Client: This site on the TfoX N-terminal domain-containing protein from an unclassified Rhodococcus mixes methionines and aromatic rings with lysine and arginine, so a binder has to cover greasy surface amid positive charge. How does my nanobody approach that?

Target: MAYDELLADRVRDILTDQESLREHKMFGGLAFLVRDKMVVCVGTGSRALLVRVDGVREPEYLQREGAHHAVMGRDRSMGEGWITVDADALANDTALEFWVAAALAYNASRAG

Starting nanobody: EVQLVESGGGLVQPGGSLRLSCAASGRTSDIFISAWFRQAPGQEREFVAGIILIIELTLYADSVRGRFTNSRDNSKNTLYLQMNSLRAEDTAVYYCAATVDSDPLTIDDIDTYNYWGQGTLVTVSS

In silico complex, binder last:
């Protein structure tokens, strides 16, 4: 088991009130899905949190501490709206809550 | 079991376009990743594009990013690869692949995939 279990617990606590919350292990991480669409994935090491956000707002999000355009493997871009956040940028709950809220906002916009 | 059948290959000029199809049948609800690989003469089979179905994430090899689009129709049983701005180096046999492993380690390793189609030949020639 490679993902950060303590970070996963913090994410779970923030998402506790979401309907249809599911967790799915993949690629060594733990994905959290709301209404069957991914919101965040908790990973390992420097890829602490993967966040799905509105791609139009990606340039704004990338200005924040520890935020990077997401890649899979060495250099394979995951496309617009996929962001990773470094572990040390998530030390306080306010930062984690921001990223989870950004992901939830995008998730809600996709629910139609 | 899952069966995959590719179609749509052919001869095309550089700069042209072609759309490949991959029809899946059998226990298709078990599929976790659907992907395209290709193999040029004398080369190893290489990853082209894939989709991780549960999170709706489509990934591309760098060599095709911006030129190829991987998509599915409404049935979720047919995968398409739209190939635009084709180049001579895109000449290869293209294979559809799928895995039913819900926790694979990689997307671009041949050994990740349980099922393979027969291949369809794409030739890009002036």
């Amino acid at each position: 088991m490679a993902y950060d279990e303590l970070l996963a617990d913090r994410v779970r606590d923030i998402l506790t009130d979401q309907e249809s919350l599911r967790e799915h292990k993949m690629f060594g991480g733990l994905a959290f899905l709301v209404r069957d669409k991914m919101v965040v994935c908790v990973g390992t090491g420097s890829r602490a949190l993967l966040v799905r956000v509105d791609g139009v707002r990606e340039p704004e999000y990338l200005q924040r501490e520890g935020a990077h355009h997401a890649v899979m493997g060495r250099d394979r871009s995951m496309g617009e709206g996929w962001i990773t956040v470094d572990a040390d940028a998530l030390a306080n709950d306010t930062a984690l809550e921001f990223w989870v809220a950004a992901a939830l906002a995008y998730n809600a916009s996709r629910a139609g | 079991e899952v069966q995959l059948v590719e179609s749509g290959g052919g001869l095309v000029q550089p700069g042209g376009s072609l759309r490949l199809s991959c029809a899946a049948s059998g226990r298709t609800s078990d599929i976790f990743i659907s992907a395209w690989f290709r193999q040029a003469p004398g080369q190893e089979r290489e990853f082209v594009a894939g989709i991780i179905l549960i999170i709706e994430l489509t990934l591309y090899a760098d060599s095709v990013r911006g030129r190829f689009t991987n998509s599915r129709d409404n049935s979720k049983n047919t995968l398409y690869l739209q190939m635009n701005s084709l180049r001579a180096e895109d000449t290869a046999v293209y294979y559809c692949a799928a895995t039913v492993d819900s926790d694979p380690l990689t997307i671009d390793d041949i050994d990740t995939y349980n099922y393979w189609g027969q291949g369809t030949l794409v030739t890009v020639s002036s």

Consultant: Every structure and outcome here is a computational prediction, and none comes from an assay. With each chain numbered sequentially, the binder's CDR2 lays Ile52, Ile54, Ile55, Leu57 and Leu59 across the nonpolar surface, while its Glu56 and Asp108 pair with basic side chains. Each design is made from, and compared with, the incumbent, the best so far.

Client: What about Asp103 to Met with Asp108 to Gln, in CDR3?

Consultant: The pair is computed to be strongly unfavorable. Asp103 hydrogen-bonds to the backbone of target Phe27, and Asp108 forms a salt bridge with target Arg76. No reliable pose emerges without them, and the blame cannot be divided.

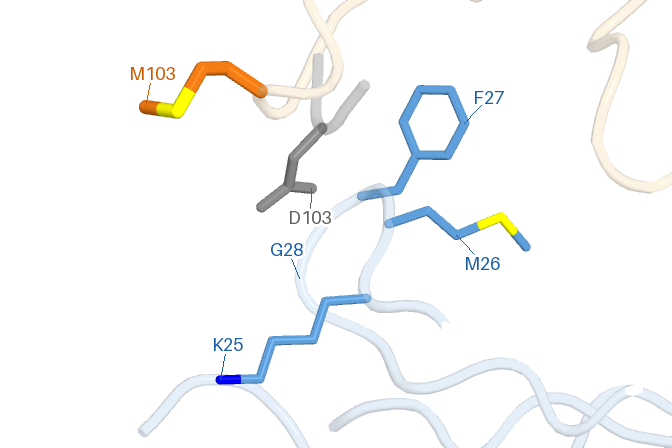
Asp103 to Met near target Met26, Phe27 and Gly28, with the old side chain gray, the new one orange and target residues blue. These views use one predicted model apiece and draw its polar contacts as dashes; some don't hold up in repeat predictions, and the text doesn't count them.

Client: And Ile52 to Leu with Glu56 to Ser, in CDR2?

Consultant: Affinity is expected to fall sharply. Ile52 rests against target Phe27 and Met72, and Glu56 bridges target Lys37 and Arg110. Serine cannot supply that charge, a plausible cause, though the new pose is uncertain.

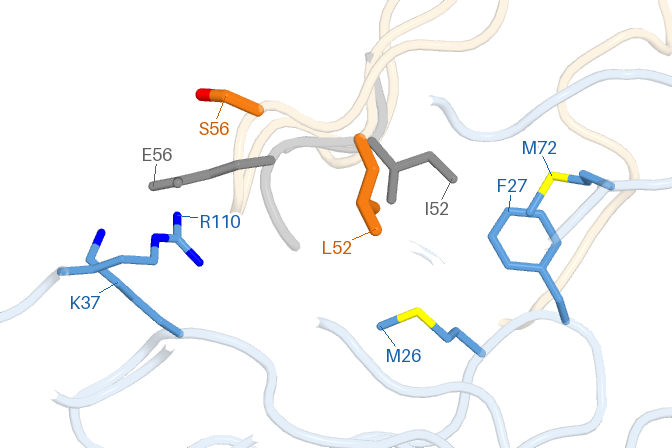
Ile52 to Leu and Glu56 to Ser, overlaid on the earlier pose, with target Phe27, Lys37, Met72 and Arg110.

Client: Ser102 to Leu with Leu105 to Asp, in CDR3?

Consultant: This is computed to be unfavorable. Ser102 only grazes target Lys25 and Met26, and Leu105 has no steady partner. The variant cannot be placed confidently, and the contacts do not explain why.

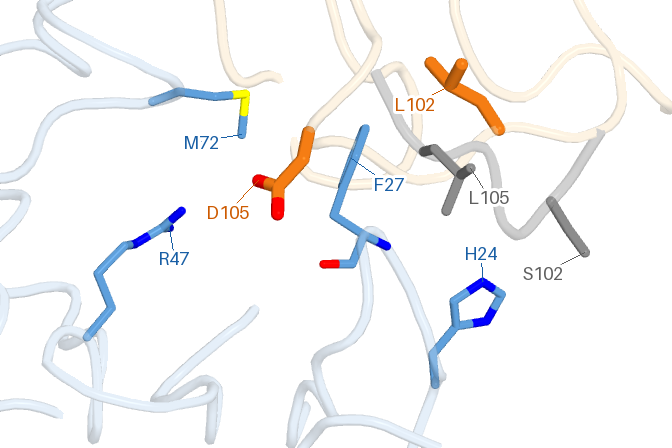
Ser102 to Leu and Leu105 to Asp, overlaid on the earlier pose, with target His24, Phe27, Arg47 and Met72.

Client: Ile52 to Val alone?

Consultant: That is expected to enhance affinity, and it becomes the incumbent. Valine keeps target Phe27 but gives up Met72. Perhaps the smaller branched side chain fits more easily.

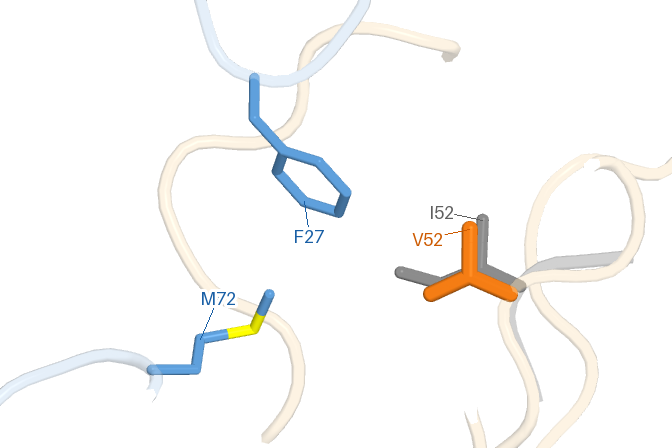
Ile52 to Val beside target Phe27 and Met72.

Client: Leu105 to Glu?

Consultant: The substitution is computed to be unfavorable. Glutamate gains contact with target Met72 and a hydrogen bond to the Gly73 backbone. However, binder Val52 and Asp103 lose interactions with target Phe27, and binder Tyr60 loses its backbone hydrogen bond to target Arg76, which may outweigh the gain.

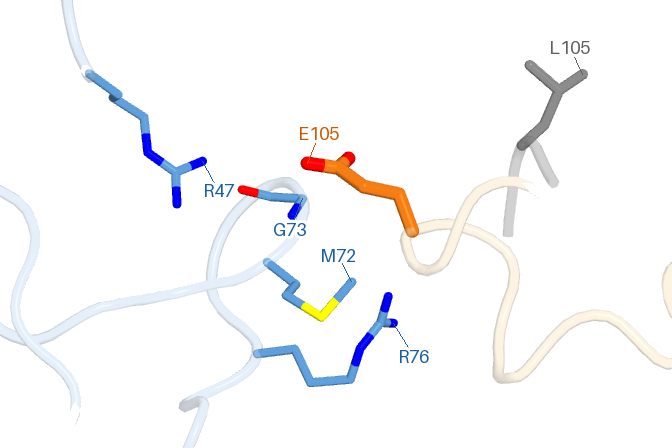
Leu105 to Glu near target Met72 and Gly73, with the old binder overlaid on the new pose.

Client: Asp103 to Tyr?

Consultant: Reduced affinity is expected. In the incumbent, aspartate hydrogen-bonds to the backbone of target Phe27 and Gly28. Tyrosine merely brushes them, apparently a poor replacement for those bonds.

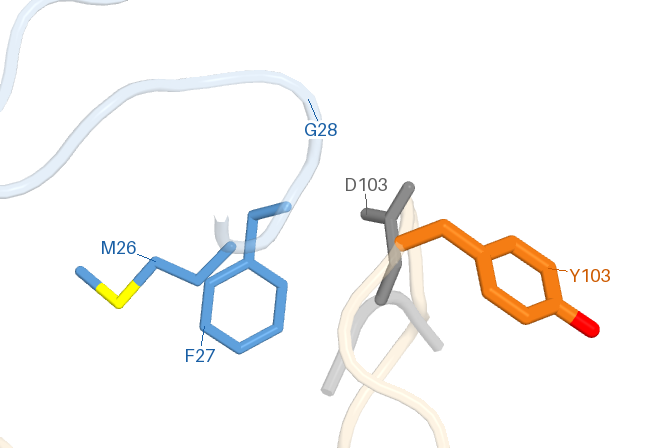
Asp103 to Tyr beside target Phe27 and Gly28.

Client: Ile55 to Val with Glu56 to Tyr?

Consultant: Together they are computed to be very unfavorable. Ile55 nestles against target Met26, Met38 and Trp82. Trimming it could loosen that packing, while tyrosine cannot form the salt bridges of Glu56. No dependable pose shows what happens instead.

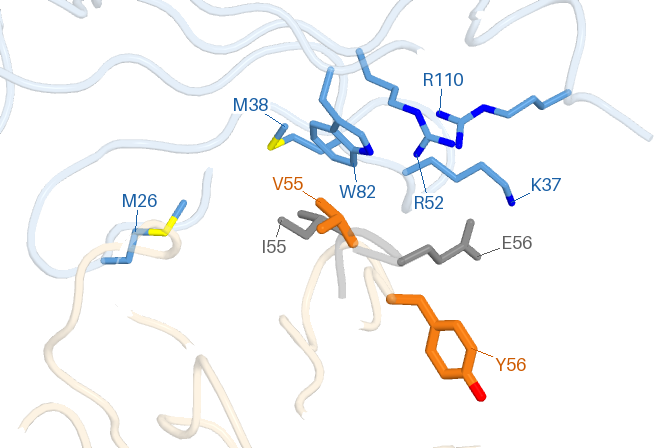
Ile55 to Val and Glu56 to Tyr among target Met26, Lys37, Met38, Trp82 and Arg110.

Client: Ser102 to Trp, Asp103 to Ser and Asp108 to His?

Consultant: These are expected to reduce affinity greatly. The design puts bulk at a glancing contact and removes the acids that hold the target's Phe27 loop and Arg76. Any of these could matter, since the pose is unresolved.

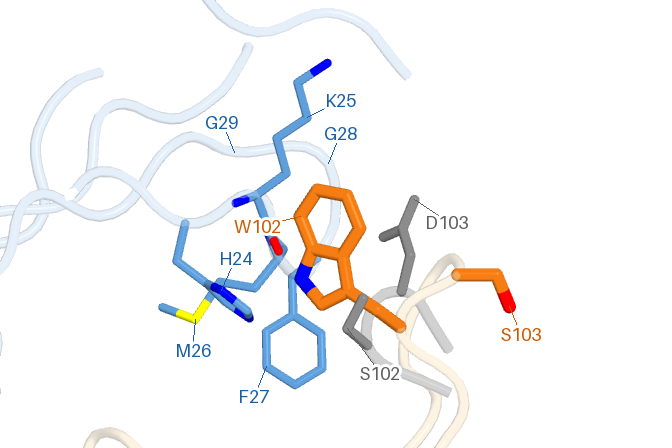
Ser102 to Trp and Asp103 to Ser, overlaid on the earlier pose, along target His24 through Gly29.

Client: Ile54 to Leu with Ile55 to Phe?

Consultant: The computed effect is strongly unfavorable. Leu54 retains target His24 and Leu33, and Phe55 adds target Leu50 and Met78 to the isoleucine's partners. But the pose shifts, breaking several contacts with target Phe27 and bringing binder Arg65 near target Arg76. The ring may be too large.

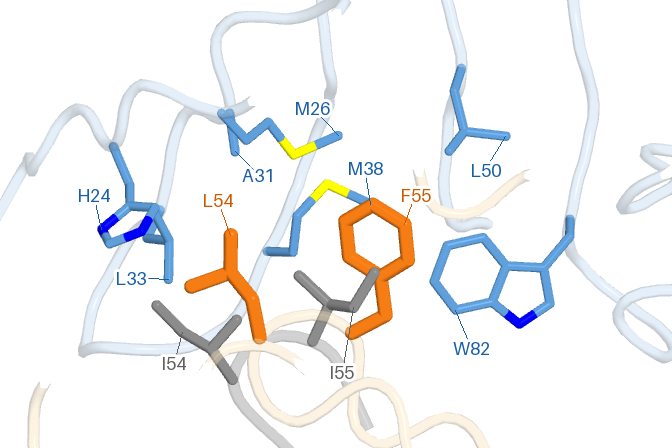
Ile54 to Leu and Ile55 to Phe among target His24, Leu33, Met38, Leu50 and Trp82.

Client: Glu56 to Asp, Ser102 to Gln and Pro104 to Trp?

Consultant: This combination is expected to reduce affinity. The shorter Asp56 keeps target Arg110 but loses Lys37, and Gln102 stays peripheral. In CDR3, Trp104 reaches target Met26, Met72 and Met78 and bonds to the Phe27 backbone, yet binder Phe32 and Val52 come off Phe27. The new contacts seem not to repay the losses.

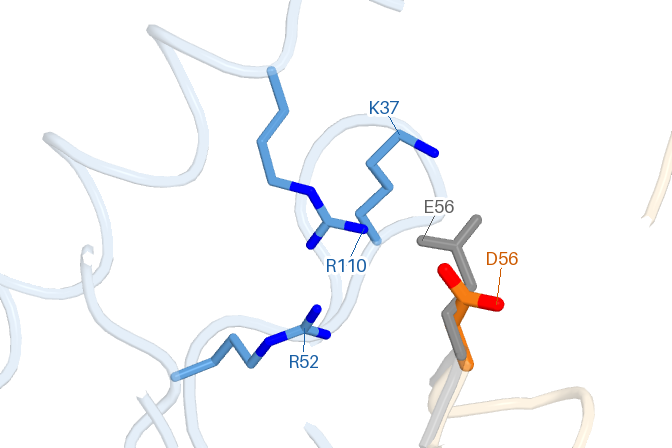
Glu56 to Asp with target Lys37, Arg52 and Arg110.

Client: Leu57 to Ala, Pro104 to Ser and Leu105 to Glu?

Consultant: The trio is computed to be favorable and is carried forward. Ala57 keeps target Trp82 but releases Met78, and Ser104 gives up proline's packing against target Phe27. Glu105 now lies against that ring, and backbone hydrogen bonds join it to target Gly73 and binder Ser102 to Phe27. Since Glu105 alone is unfavorable, its companions may let the loop settle differently.

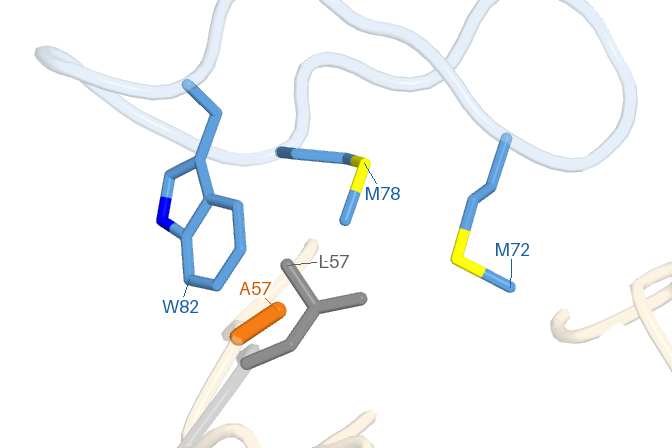
Leu57 to Ala near target Met72, Met78 and Trp82.

Client: Ile33 to Thr, in CDR1, with Ile54 to Leu?

Consultant: Enhanced affinity is expected, making this the incumbent. Thr33 skims target Phe27, where isoleucine has no steady contact, and Leu54 keeps target His24 and Leu33. That hardly explains the gain, but it suggests Phe55 is the problem in the earlier Leu54 design.

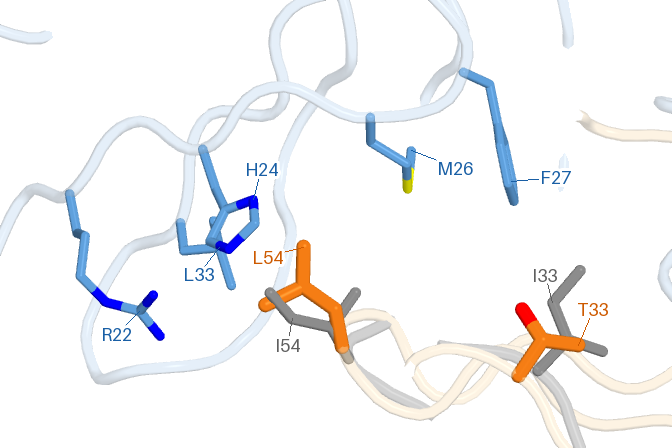
Ile33 to Thr and Ile54 to Leu with target His24, Phe27 and Leu33.

Client: Asp108 to Val?

Consultant: This single substitution is expected to reduce affinity severely. Aspartate makes a salt bridge with target Arg76 and a hydrogen bond to the Arg74 backbone. Valine still touches Arg76 but can make neither, which points to the carboxylate as an anchor.

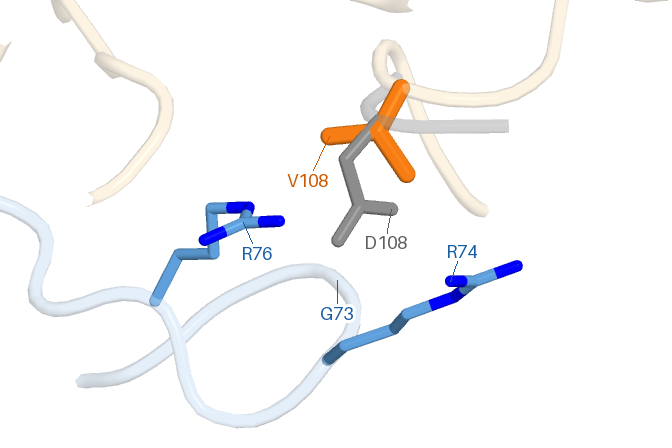
Asp108 to Val beside target Gly73, Arg74 and Arg76.

Client: Ser104 to Arg?

Consultant: It is computed to be about neutral, so the incumbent stays. Both side chains only graze target Phe27, which may be why the added positive charge is tolerated.

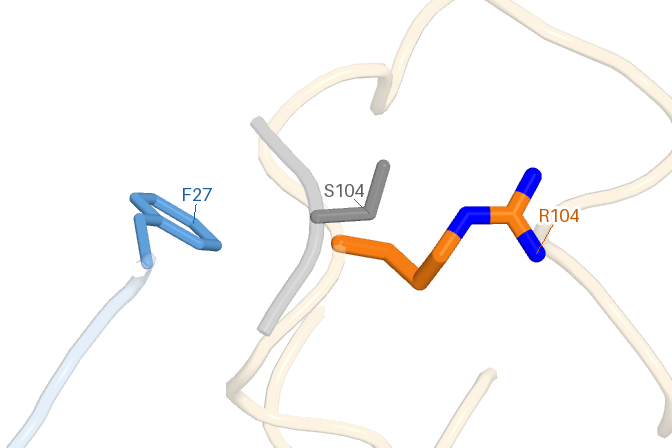
Ser104 to Arg near target Phe27.

Client: Glu105 to Gly?

Consultant: That is computed to be unfavorable. In the incumbent, glutamate lies against target Phe27 and also pairs with target Arg47. Glycine has no side chain for either job, the likely reason.

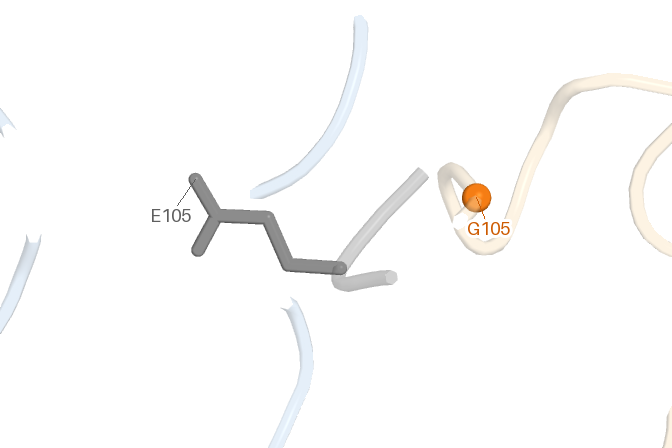
Glu105 to Gly, with the old binder overlaid on the new pose.

Client: Thr58 to Tyr in CDR2, with Asp103 to Tyr and Ser104 to Phe?

Consultant: A large reduction in affinity is expected. Position 58 stays marginal, while Tyr103 now presses on target Phe27 and Phe104 on target Met26 and Met72. Binder Phe32 and Val52 lose Phe27, and Leu54 loses target Leu33, so the rings appear to displace existing packing.

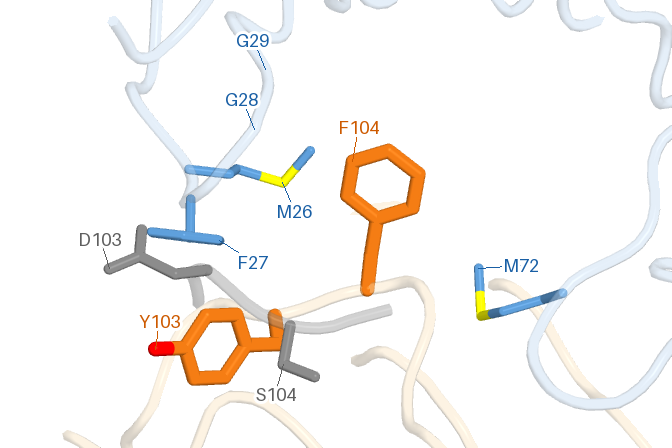
Asp103 to Tyr and Ser104 to Phe near target Met26, Phe27 and Met72, with the old binder overlaid on the new pose.

Client: Leu59 to Phe?

Consultant: The computed result is unfavorable. Leucine touches target Met72, Arg76 and Met78, whereas phenylalanine keeps only the methionines. A flat ring may suit this spot less well.

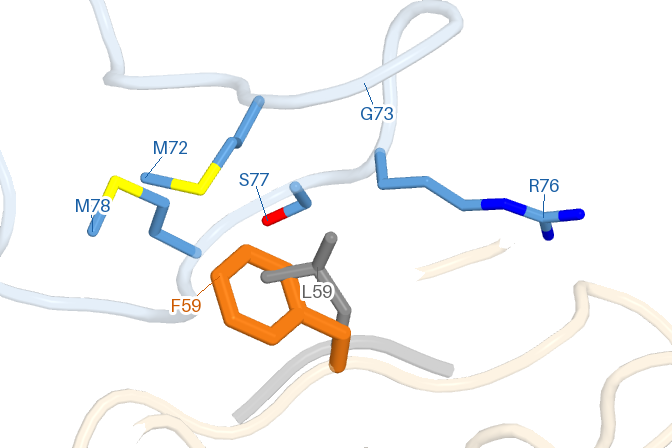
Leu59 to Phe among target Met72, Arg76 and Met78.

Client: Leu59 to Met, Asp103 to Glu and Glu105 to Asp?

Consultant: Affinity is expected to be essentially unchanged, and the incumbent stands. Met59 keeps leucine's partners, and Glu103, like the aspartate by now, only brushes the target. Asp105 loses target Arg47 but retains Phe27 and adds Met72 and a backbone bond to Gly73, possibly an even trade.

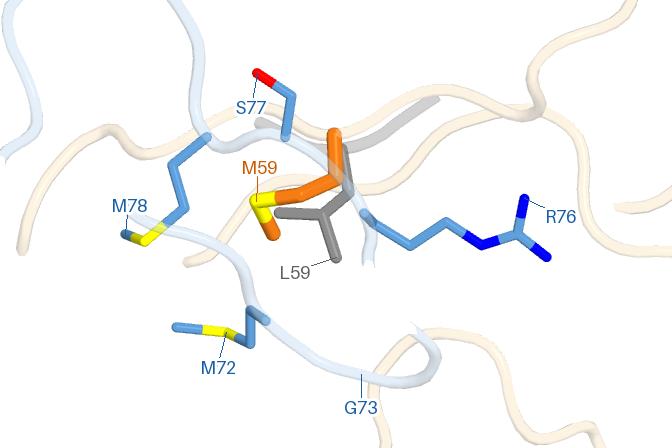
Leu59 to Met among target Met72, Arg76 and Met78.

Client: Which design is best overall?

Consultant: The one carrying Ile33 to Thr, Ile52 to Val, Ile54 to Leu, Leu57 to Ala, Pro104 to Ser and Leu105 to Glu. It is computed to be far more favorable than the start, with a confidently predicted interface.

Final nanobody: EVQLVESGGGLVQPGGSLRLSCAASGRTSDIFTSAWFRQAPGQEREFVAGIVLLIEATLYADSVRGRFTNSRDNSKNTLYLQMNSLRAEDTAVYYCAATVDSDSETIDDIDTYNYWGQGTLVTVSS

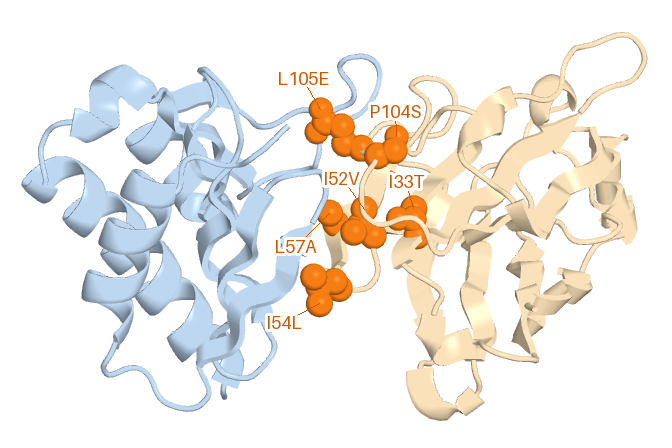
The final complex, with the target pale blue, the binder pale orange and side chains that differ from the start as orange spheres.

Client: So what does this target want from a binder?

Consultant: The predictions favor a modestly sized aliphatic CDR2: Val52 on target Phe27, Leu54 on target His24 and Leu33, Ile55 against target Met26, Met38 and Trp82, Ala57 beside that tryptophan, and leucine or perhaps methionine at 59 against target Met72, Arg76 and Met78.

Around that patch they favor acids. The clearest case is Asp108 for target Arg76. Glu56 meets target Lys37 and Arg110, though it is never varied alone, and Glu105 meets target Arg47, though it helps only alongside other substitutions.

They argue against removing those acids, and against aromatic rings at binder positions 59 and 103 and probably 55 and 104. Designs that gain new contacts while pulling binder Phe32 and Val52 off target Phe27 are consistently computed to be unfavorable.